A tryptophan on a strand is the most distinctive residue of this site on a copper amine oxidase-like N-terminal domain-containing protein from Capsulimonas. The binder is an antibody Fv, numbered sequentially along each chain. All structures here are modeled, so every binding effect is a prediction, not a measurement.

Target: MSYTLNGQAVALTEEPHEKDGVVYVPLKEVVTALGGTVTWDNETKTAAATIGQWTATFQMAENTADVNGTAVTYSAPSYVDNGELYVPVDFFQQAYGYKLAGSGTDVSLSV

Starting design: VH: EVQLQQSGPELVKPGASVKMSCKASGYTFTSYDIHWVKQKPGQGLEWIGYIIPSSGYTKYNEKFKGKATLTSDKSSSTAYMELSSLASEDSAVYYCARKSSNRSLDYWGQGTLVTVSA VL: NIMMTQSPSSLAVSAGEKVTMSCKSSQSIPKHGNRGELVAWYQQKPGQSPKLLIYWASTRHSGVPDRFTGSGSGTDFTLTISSVQAEDLAVYYCHQSFKGHTFGGGTKLEIK

Structure prediction before any mutation:
């Protein structure tokens, strides 16, 4: 399992995995590797993930997010596993406009 | 053919509330967000907010929080907007519009005229 | 909040003439990924609701005639009508969808 971000191989501590035919990635580690930040509001179960000028806000177990005042939809609900919030890899395409590539759990995100 | 059919004109008194409807046809209602836009007579367009019909999630322009309330009914493919505590500045045409995946408003209703008069 | 300033506020031209109208944003409007900038243009004919003409700054919506061209980047965006026709009488609005949603004040086009 591997990550390629903007054509560079990146070693993250949490690995991509497949669940019900959907490839999931750890939100915080991937956002951080892309130069962004993640915040969490435990009262509303709401994540906010900012990369550059884009802030995606979504609730846990939803497959939609608000991105700068406009909704986007991604392929499956987010979920928590072992204290980590996981999102479908296409969340990054839908929220931030990244290109997705890769096979199975070999994940590639580029501009 | 995509259509958004809005309810008819409303003549109301200051302080009252009004609830208008936007019935969608020609597409899968739950697959697209509905946005609402205000246009005062002879003036430009002002964004109010949106609703996601599949989840009921709403987002508002800060200016309209407490003024507008957005709801929807999946079974009738209808979005609703309620305006509360009406005042003269609320007199306008109110449009519903469908948001495309490209973040533009690709189909608009015909508008609902609201007139607030003493 | 991002302001969208349109100019001119109105203009009148003869049929067949080229028209250019401007929309300036108070902040740079970016692309979303490999798509165009998050600026759209709408046409509102008298007594009608707005109709989408252009999205992503320069992409024509389905069914929009080739004479309508959107262009620009950053803070400066332009709608051009290459050969104005009588049915183009309308107010034209630009719209940003990068941070919330803001419409320009409109450019009214009249045909002499």
């Amino acid at each position: 399992m591997s990550y390629t971000l903007n054509g560079q191989a990146v070693a993250l501590t949490e690995e991509p995995h497949e669940k019900d035919g959907v490839v999931y990635v750890p939100l915080k580690e991937v956002v951080t590797a892309l130069g962004g930040t993640v915040t969490w509001d435990n009262e509303t179960k709401t994540a906010a993930a900012t990369i550059g000028q884009w802030t995606a806000t979504f609730q846990m177990a939803e497959n939609t997010a608000d991105v700068n005042g406009t909704a986007v939809t991604y392929s499956a609900p987010s979920y928590v596993d072992n204290g980590e919030l996981y999102v479908p890899v296409d969340f990054f395409q839908q929220a931030y406009g990244y290109k997705l590539a890769g096979s199975g759990t070999d994940v590639s995100l580029s501009v | 053919e995509v259509q958004l059919q809005q309810s008819g004109p409303e003549l109301v008194k200051p302080g009252a509330s009004v609830k208008m409807s936007c019935k969608a046809s020609g597409y899968t209602f739950t697959s697209y967000d509905i946005h609402w836009v205000k246009q005062k007579p002879g003036q430009g367009l002002e964004w109010i907010g949106y609703i996601i019909p599949s989840s009921g999630y709403t987002k508002y322009n800060e200016k309209f929080k407490g003024k507008a309330t957005l709801t929807s009914d999946k079974s009738s493919s209808t979005a609703y907007m309620e305006l509360s505590s009406l005042a003269s500045e609320d007199s306008a045409v109110y449009y519903c519009a469908r948001k495309s995946s490209n973040r533009s408003l690709d189909y608009w209703g015909q508008g609902t005229l609201v007139t607030v008069s003493a | 909040n991002i302001m969208m300033t349109q100019s001119p506020s109105s203009l009148a031209v003869s049929a067949g003439e080229k028209v250019t109208m401007s929309c300036k944003s108070s902040q740079s409007i970016p692309k979303h990924g490999n798509r165009g900038e998050l600026v759209a243009w709408y046409q509102q004919k008298p007594g009608q609701s707005p109709k989408l003409l252009i999205y992503w700054a320069s992409t024509r919506h389905s069914g929009v005639p080739d004479r309508f061209t959107g262009s620009g980047s950053g803070t400066d965006f332009t709608l051009t009508i290459s050969s104005v026709q009588a049915e183009d009488l309308a107010v034209y609005y630009c719209h940003q969808s990068f941070k919330g949603h803001t419409f320009g004040g409109g450019t009214k086009l009249e045909i002499k």

## Trial 1: CDR-L3

Hypothetically, would light-chain F98S with H101N make binding worse or better?

Result: Far worse, the prediction says. Light-chain Phe98 lies against target Gln53 and Trp54, while light-chain His101 hydrogen-bonds to target Gly69 and Thr70. The variant cannot be placed reliably. Losing these rings may cost packing and polar reach, but their effects cannot be separated.

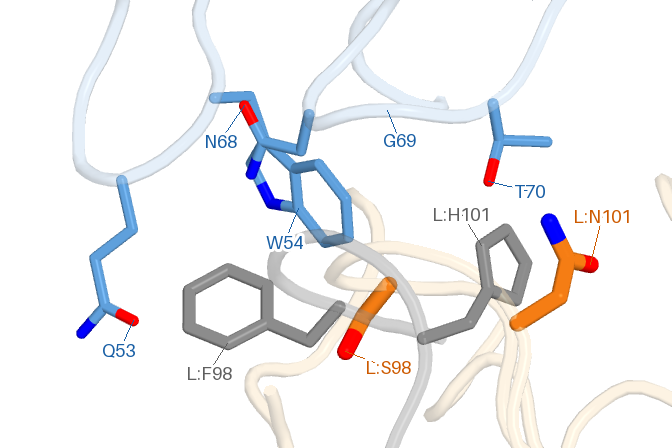
Light-chain F98S and H101N with target Gln53, Trp54, Asn68, Gly69 and Thr70, showing old side chains gray, new ones orange and target residues blue. The close-ups each come from a single predicted structure, whose polar contacts are dashed; some don't hold up in repeat predictions, and the text doesn't count them.

## Trial 2: CDR-H1 and CDR-L1

Does heavy-chain D33M with light-chain N34E compromise binding?

Result: Yes, predicted binding is severely compromised. Originally, heavy-chain Asp33 grazes target Ala71 and light-chain Asn34 rests against target Lys99. Glutamate might seem to suit that lysine, but no dependable pose emerges to explain the loss.

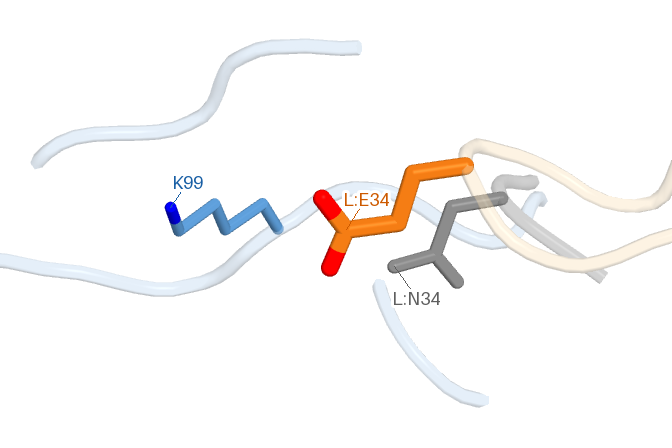
Light-chain N34E with target Lys99.

## Trial 3: CDR-H2

Would the heavy-chain Y57K variant bind better or worse than the incumbent?

Result: Better; predicted binding improves, making this the incumbent. The tyrosine only brushes target Asp66. Lysine hydrogen-bonds to target Gln59 and forms a salt bridge with target Glu62, so a long, positive side chain seems to suit this acidic patch. CDR-L1 also gains contacts, while light-chain His101 loses its bond to target Gly69.

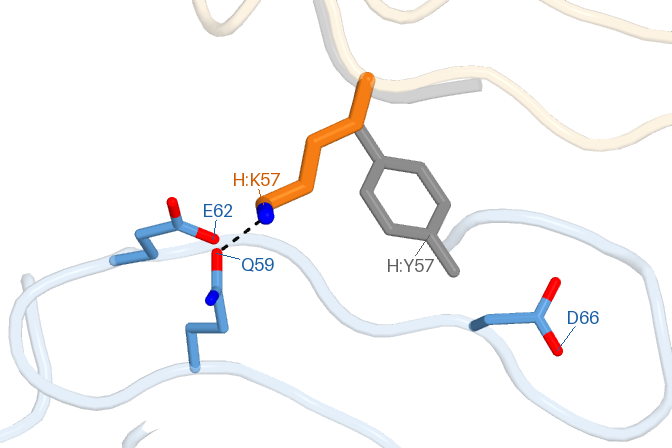
Heavy-chain Y57K with target Gln59, Glu62 and Asp66.

## Trial 4: CDR-L3

Is light-chain K99T a help, a hindrance, or neither?

Result: Neither, really, as modeled, and the incumbent stays. Lysine and threonine both just skim target Asn68, suggesting that the charge contributes little.

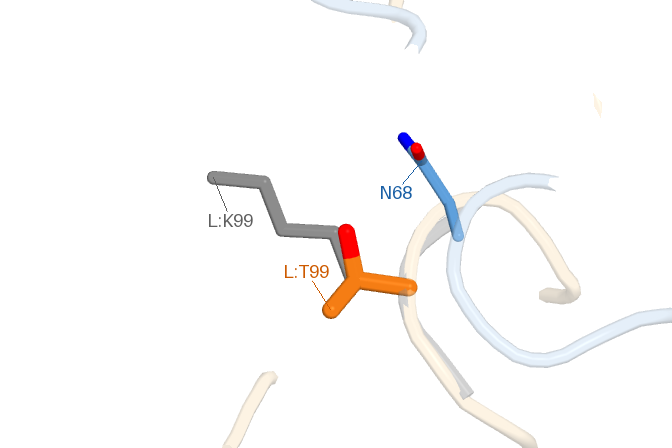
Light-chain K99T with target Asn68.

## Trial 5: CDR-H2 and CDR-L3

With heavy-chain S55N and light-chain K99T, is the binder stronger or weaker?

Result: Stronger by prediction, and both substitutions carry forward. Heavy-chain Ser55 has no lasting contact, whereas the longer asparagine hydrogen-bonds to target Thr64. Since K99T alone is neutral, S55N probably supplies the gain, even though heavy-chain Lys57 loses its salt bridge.

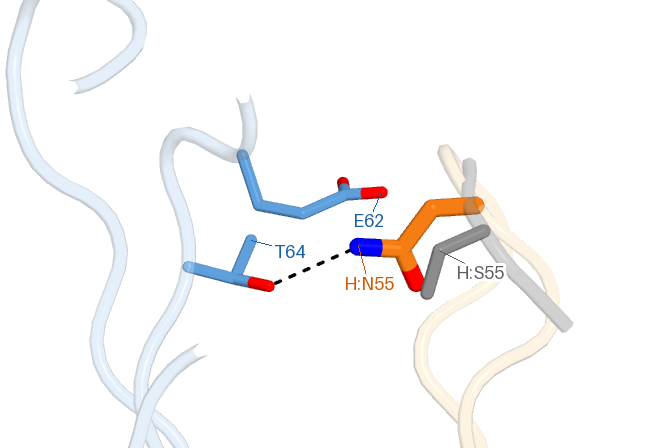
Heavy-chain S55N with target Glu62 and Thr64.

## Trial 6: CDR-L3

Would light-chain F98Y make binding worse or better?

Result: Worse in the model, so phenylalanine stays. Tyrosine still packs against target Gln53 and Trp54, but the backbone hydrogen bond to target Asn68 disappears. The added hydroxyl may shift the loop, a cost that new packing elsewhere apparently fails to repay.

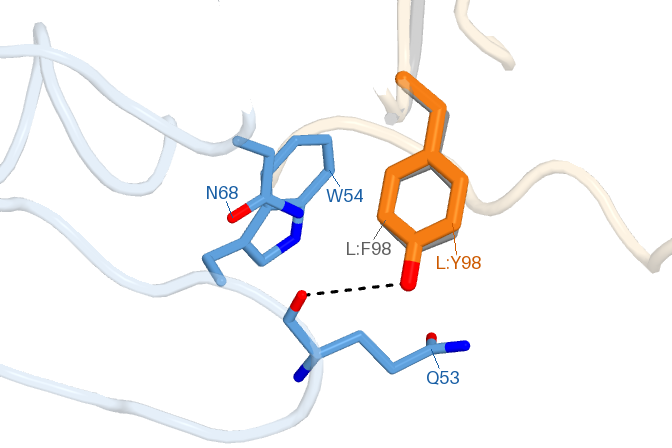
Light-chain F98Y with target Gln53, Trp54 and Asn68.

## Trial 7: CDR-H3

Does heavy-chain R103Y compromise binding?

Result: It doesn't; it greatly strengthens predicted binding and joins the incumbent. Arginine hydrogen-bonds to target Thr70 and the Val67 backbone. Tyrosine gives up those bonds, keeps the packing on Thr70, adds packing on target Val72 and hydrogen-bonds to the target's Gln94 backbone. A flat ring probably covers these partly nonpolar strand residues better than a flexible, charged chain.

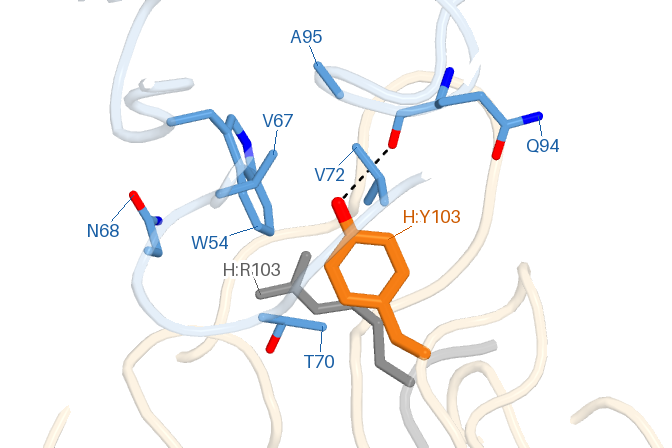
Heavy-chain R103Y with target residues including Val67, Thr70, Val72 and Gln94.

## Trial 8: CDR-L3

Does the light-chain S97F variant bind better or worse than the incumbent?

Result: Worse; predicted binding drops, and serine stays. Either side chain merely grazes target Thr70. The extra bulk may disturb neighboring CDR-L1: light-chain His32 loses a hydrogen bond to target Gly97, and light-chain Asn34 leaves target Lys99 while bonding to the target's Ser110 backbone.

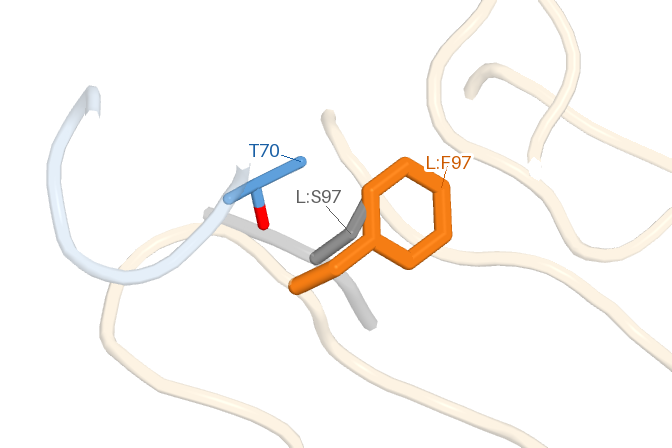
Light-chain S97F with target Thr70.

## Trial 9: CDR-H1

What is the verdict on heavy-chain S31T: help, hindrance or neither?

Result: Neither, by prediction, so it is not kept. Serine and threonine both make only glancing contact with target Thr73, leaving the added methyl little to do.

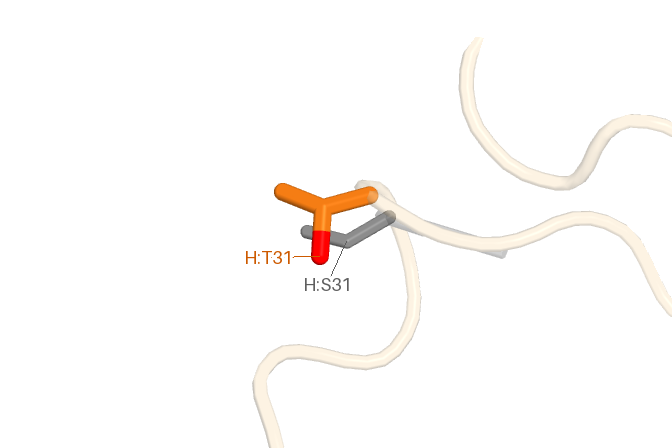
Heavy-chain S31T, with no target residue near enough to draw.

## Trial 10: CDR-H3 and CDR-L1

Do heavy-chain S101P and Y103F with light-chain R35Y make a stronger or weaker binder?

Result: Stronger, as computed, and all three enter the incumbent. Heavy-chain Phe103 keeps the packing on target Thr70 and Val72 without tyrosine's bond to target Gln94, suggesting that the ring matters most. Heavy-chain Pro101 gives up serine's faint touch on Gln94 but may stiffen the loop. Light-chain Tyr35 rests on target Gly97, as arginine does, and light-chain Asn34 gains bonds to the target backbone. No single substitution can take the credit.

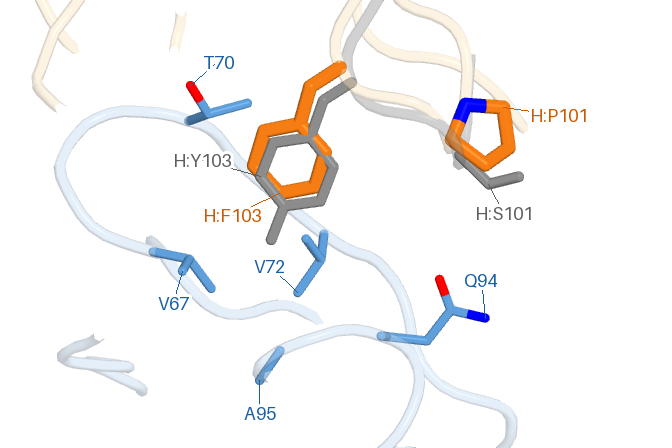
Heavy-chain Y103F and S101P with target Val67, Thr70, Val72, Gln94 and Ala95.

## Trial 11: CDR-H1 and CDR-H3

Would heavy-chain D33V with F103V make binding worse or better?

Result: Worse, according to the model, and neither is kept. Heavy-chain Val33 packs against target Ala71, which aspartate only brushes. Heavy-chain Val103, however, loses the ring's contacts with target Thr70 and Val72, and heavy-chain Lys99 loses its bond to the Ala71 backbone. Valine is plausibly too short at 103, though D33V may also contribute.

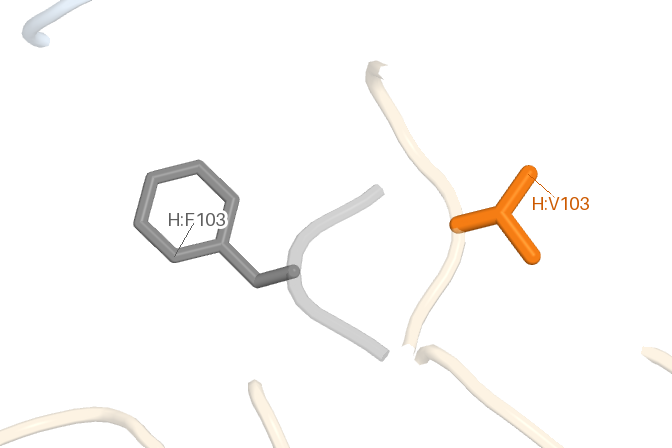
Heavy-chain F103V, with the old binder laid onto the new pose and no target residue near enough to draw.

## Trial 12: CDR-L1

Does light-chain Y35F compromise binding?

Result: No, predicted binding is intact but unimproved, so tyrosine stays. Both rings lie against target Gly97, and phenylalanine also meets target Gln93. The hydroxyl appears dispensable.

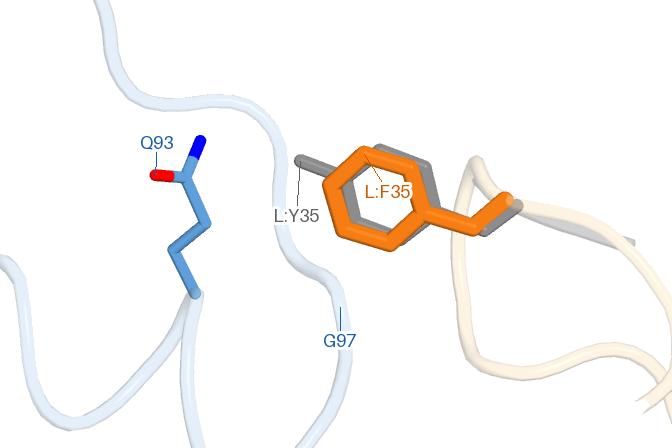
Light-chain Y35F with target Gln93 and Gly97.

## Trial 13: CDR-H2, CDR-H3 and CDR-L1

Would a variant with heavy-chain N55P and F103Y plus light-chain G33D bind better or worse?

Result: Far worse; predicted binding plunges and the incumbent stands. No trustworthy pose remains. Tyrosine at 103 serves well in trial 7, so suspicion falls on the others. Proline cannot reproduce heavy-chain Asn55's hydrogen bond to target Thr64, and aspartate may strain the loop where light-chain Gly33 pairs backbones with target Tyr96.

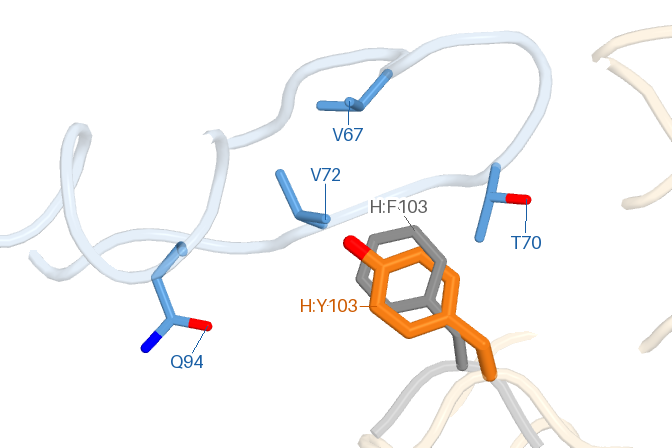
Heavy-chain F103Y with target Val67, Thr70, Val72 and Gln94.

## Trial 14: CDR-H2 and CDR-L1

Is heavy-chain I52T with light-chain G33A a help, a hindrance, or neither?

Result: A large predicted hindrance, and both are dropped. The smaller, polar threonine largely loses isoleucine's packing on target Thr64 and Ala71. Alanine touches target Val111 but lacks glycine's backbone bond to target Tyr96, and its CDR-L1 neighbors lose contacts with target Ala95 and Ser110. The loop may need glycine's flexibility, though either substitution could be responsible.

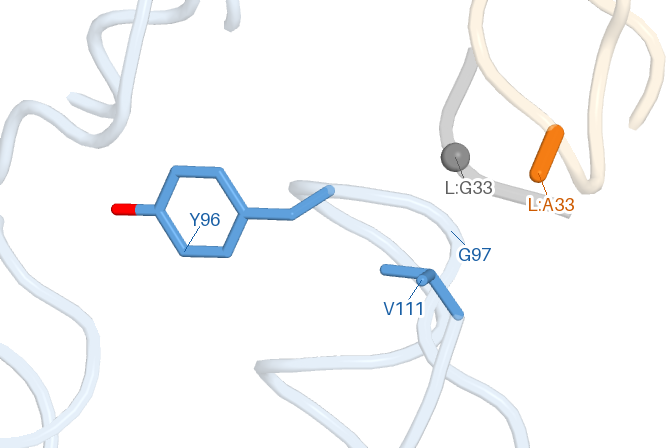
Light-chain G33A with target Tyr96, Gly97 and Val111.

## Trial 15: CDR-L3

With light-chain T99Q, is the binder stronger or weaker?

Result: Neither; predicted binding is comparable, and threonine stays. Glutamine, like threonine and lysine, scarcely reaches target Asn68.

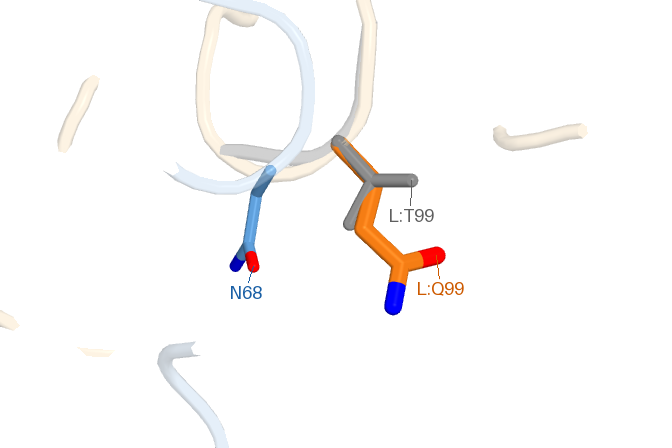
Light-chain T99Q with target Asn68.

## What the target wants

The best design comes from trial 10 and is predicted to bind far better than the start. It carries heavy-chain S55N, Y57K, S101P and R103F, with light-chain R35Y and K99T.

Final design: VH: EVQLQQSGPELVKPGASVKMSCKASGYTFTSYDIHWVKQKPGQGLEWIGYIIPSNGKTKYNEKFKGKATLTSDKSSSTAYMELSSLASEDSAVYYCARKSPNFSLDYWGQGTLVTVSA VL: NIMMTQSPSSLAVSAGEKVTMSCKSSQSIPKHGNYGELVAWYQQKPGQSPKLLIYWASTRHSGVPDRFTGSGSGTDFTLTISSVQAEDLAVYYCHQSFTGHTFGGGTKLEIK

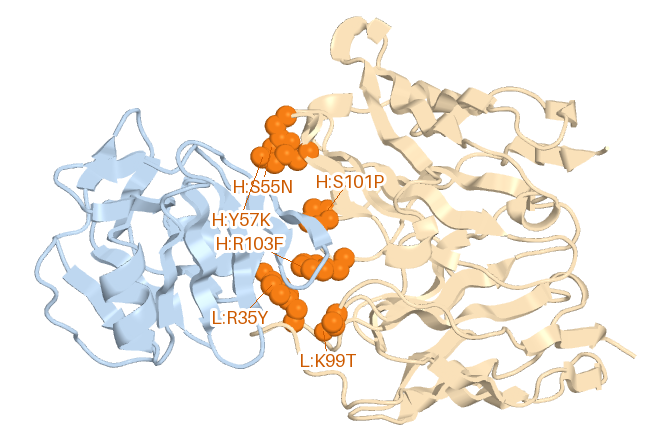
The whole final complex, with the target pale blue, the binder pale orange and side chains that differ from the start as orange spheres.

On the heavy chain, the predictions favor an aromatic ring at 103 over target Thr70 and Val72, asparagine at 55 for target Thr64, and lysine at 57 near target Gln59 and Glu62. Heavy-chain Tyr50 and Lys59 engage target Asp66, while heavy-chain Ile52 and Lys99 meet target Ala71.

On the light chain, they favor phenylalanine at 98 against target Trp54, which light-chain Pro30, His32 and Leu38 also cover. Light-chain Gly33 and Asn34 bond to the target backbone at Tyr96 and Gly97, and light-chain Gly100 and His101 hold target Asn68 and Thr70. Light-chain 35 accepts either ring tried, and light-chain 99 and heavy-chain 31 appear tolerant.

The predictions disfavor tyrosine at light-chain 98 and bulk at light-chain 97. Less certainly, because these substitutions come in combinations, they argue against shrinking heavy-chain 52 or 103 and against replacing light-chain Gly33.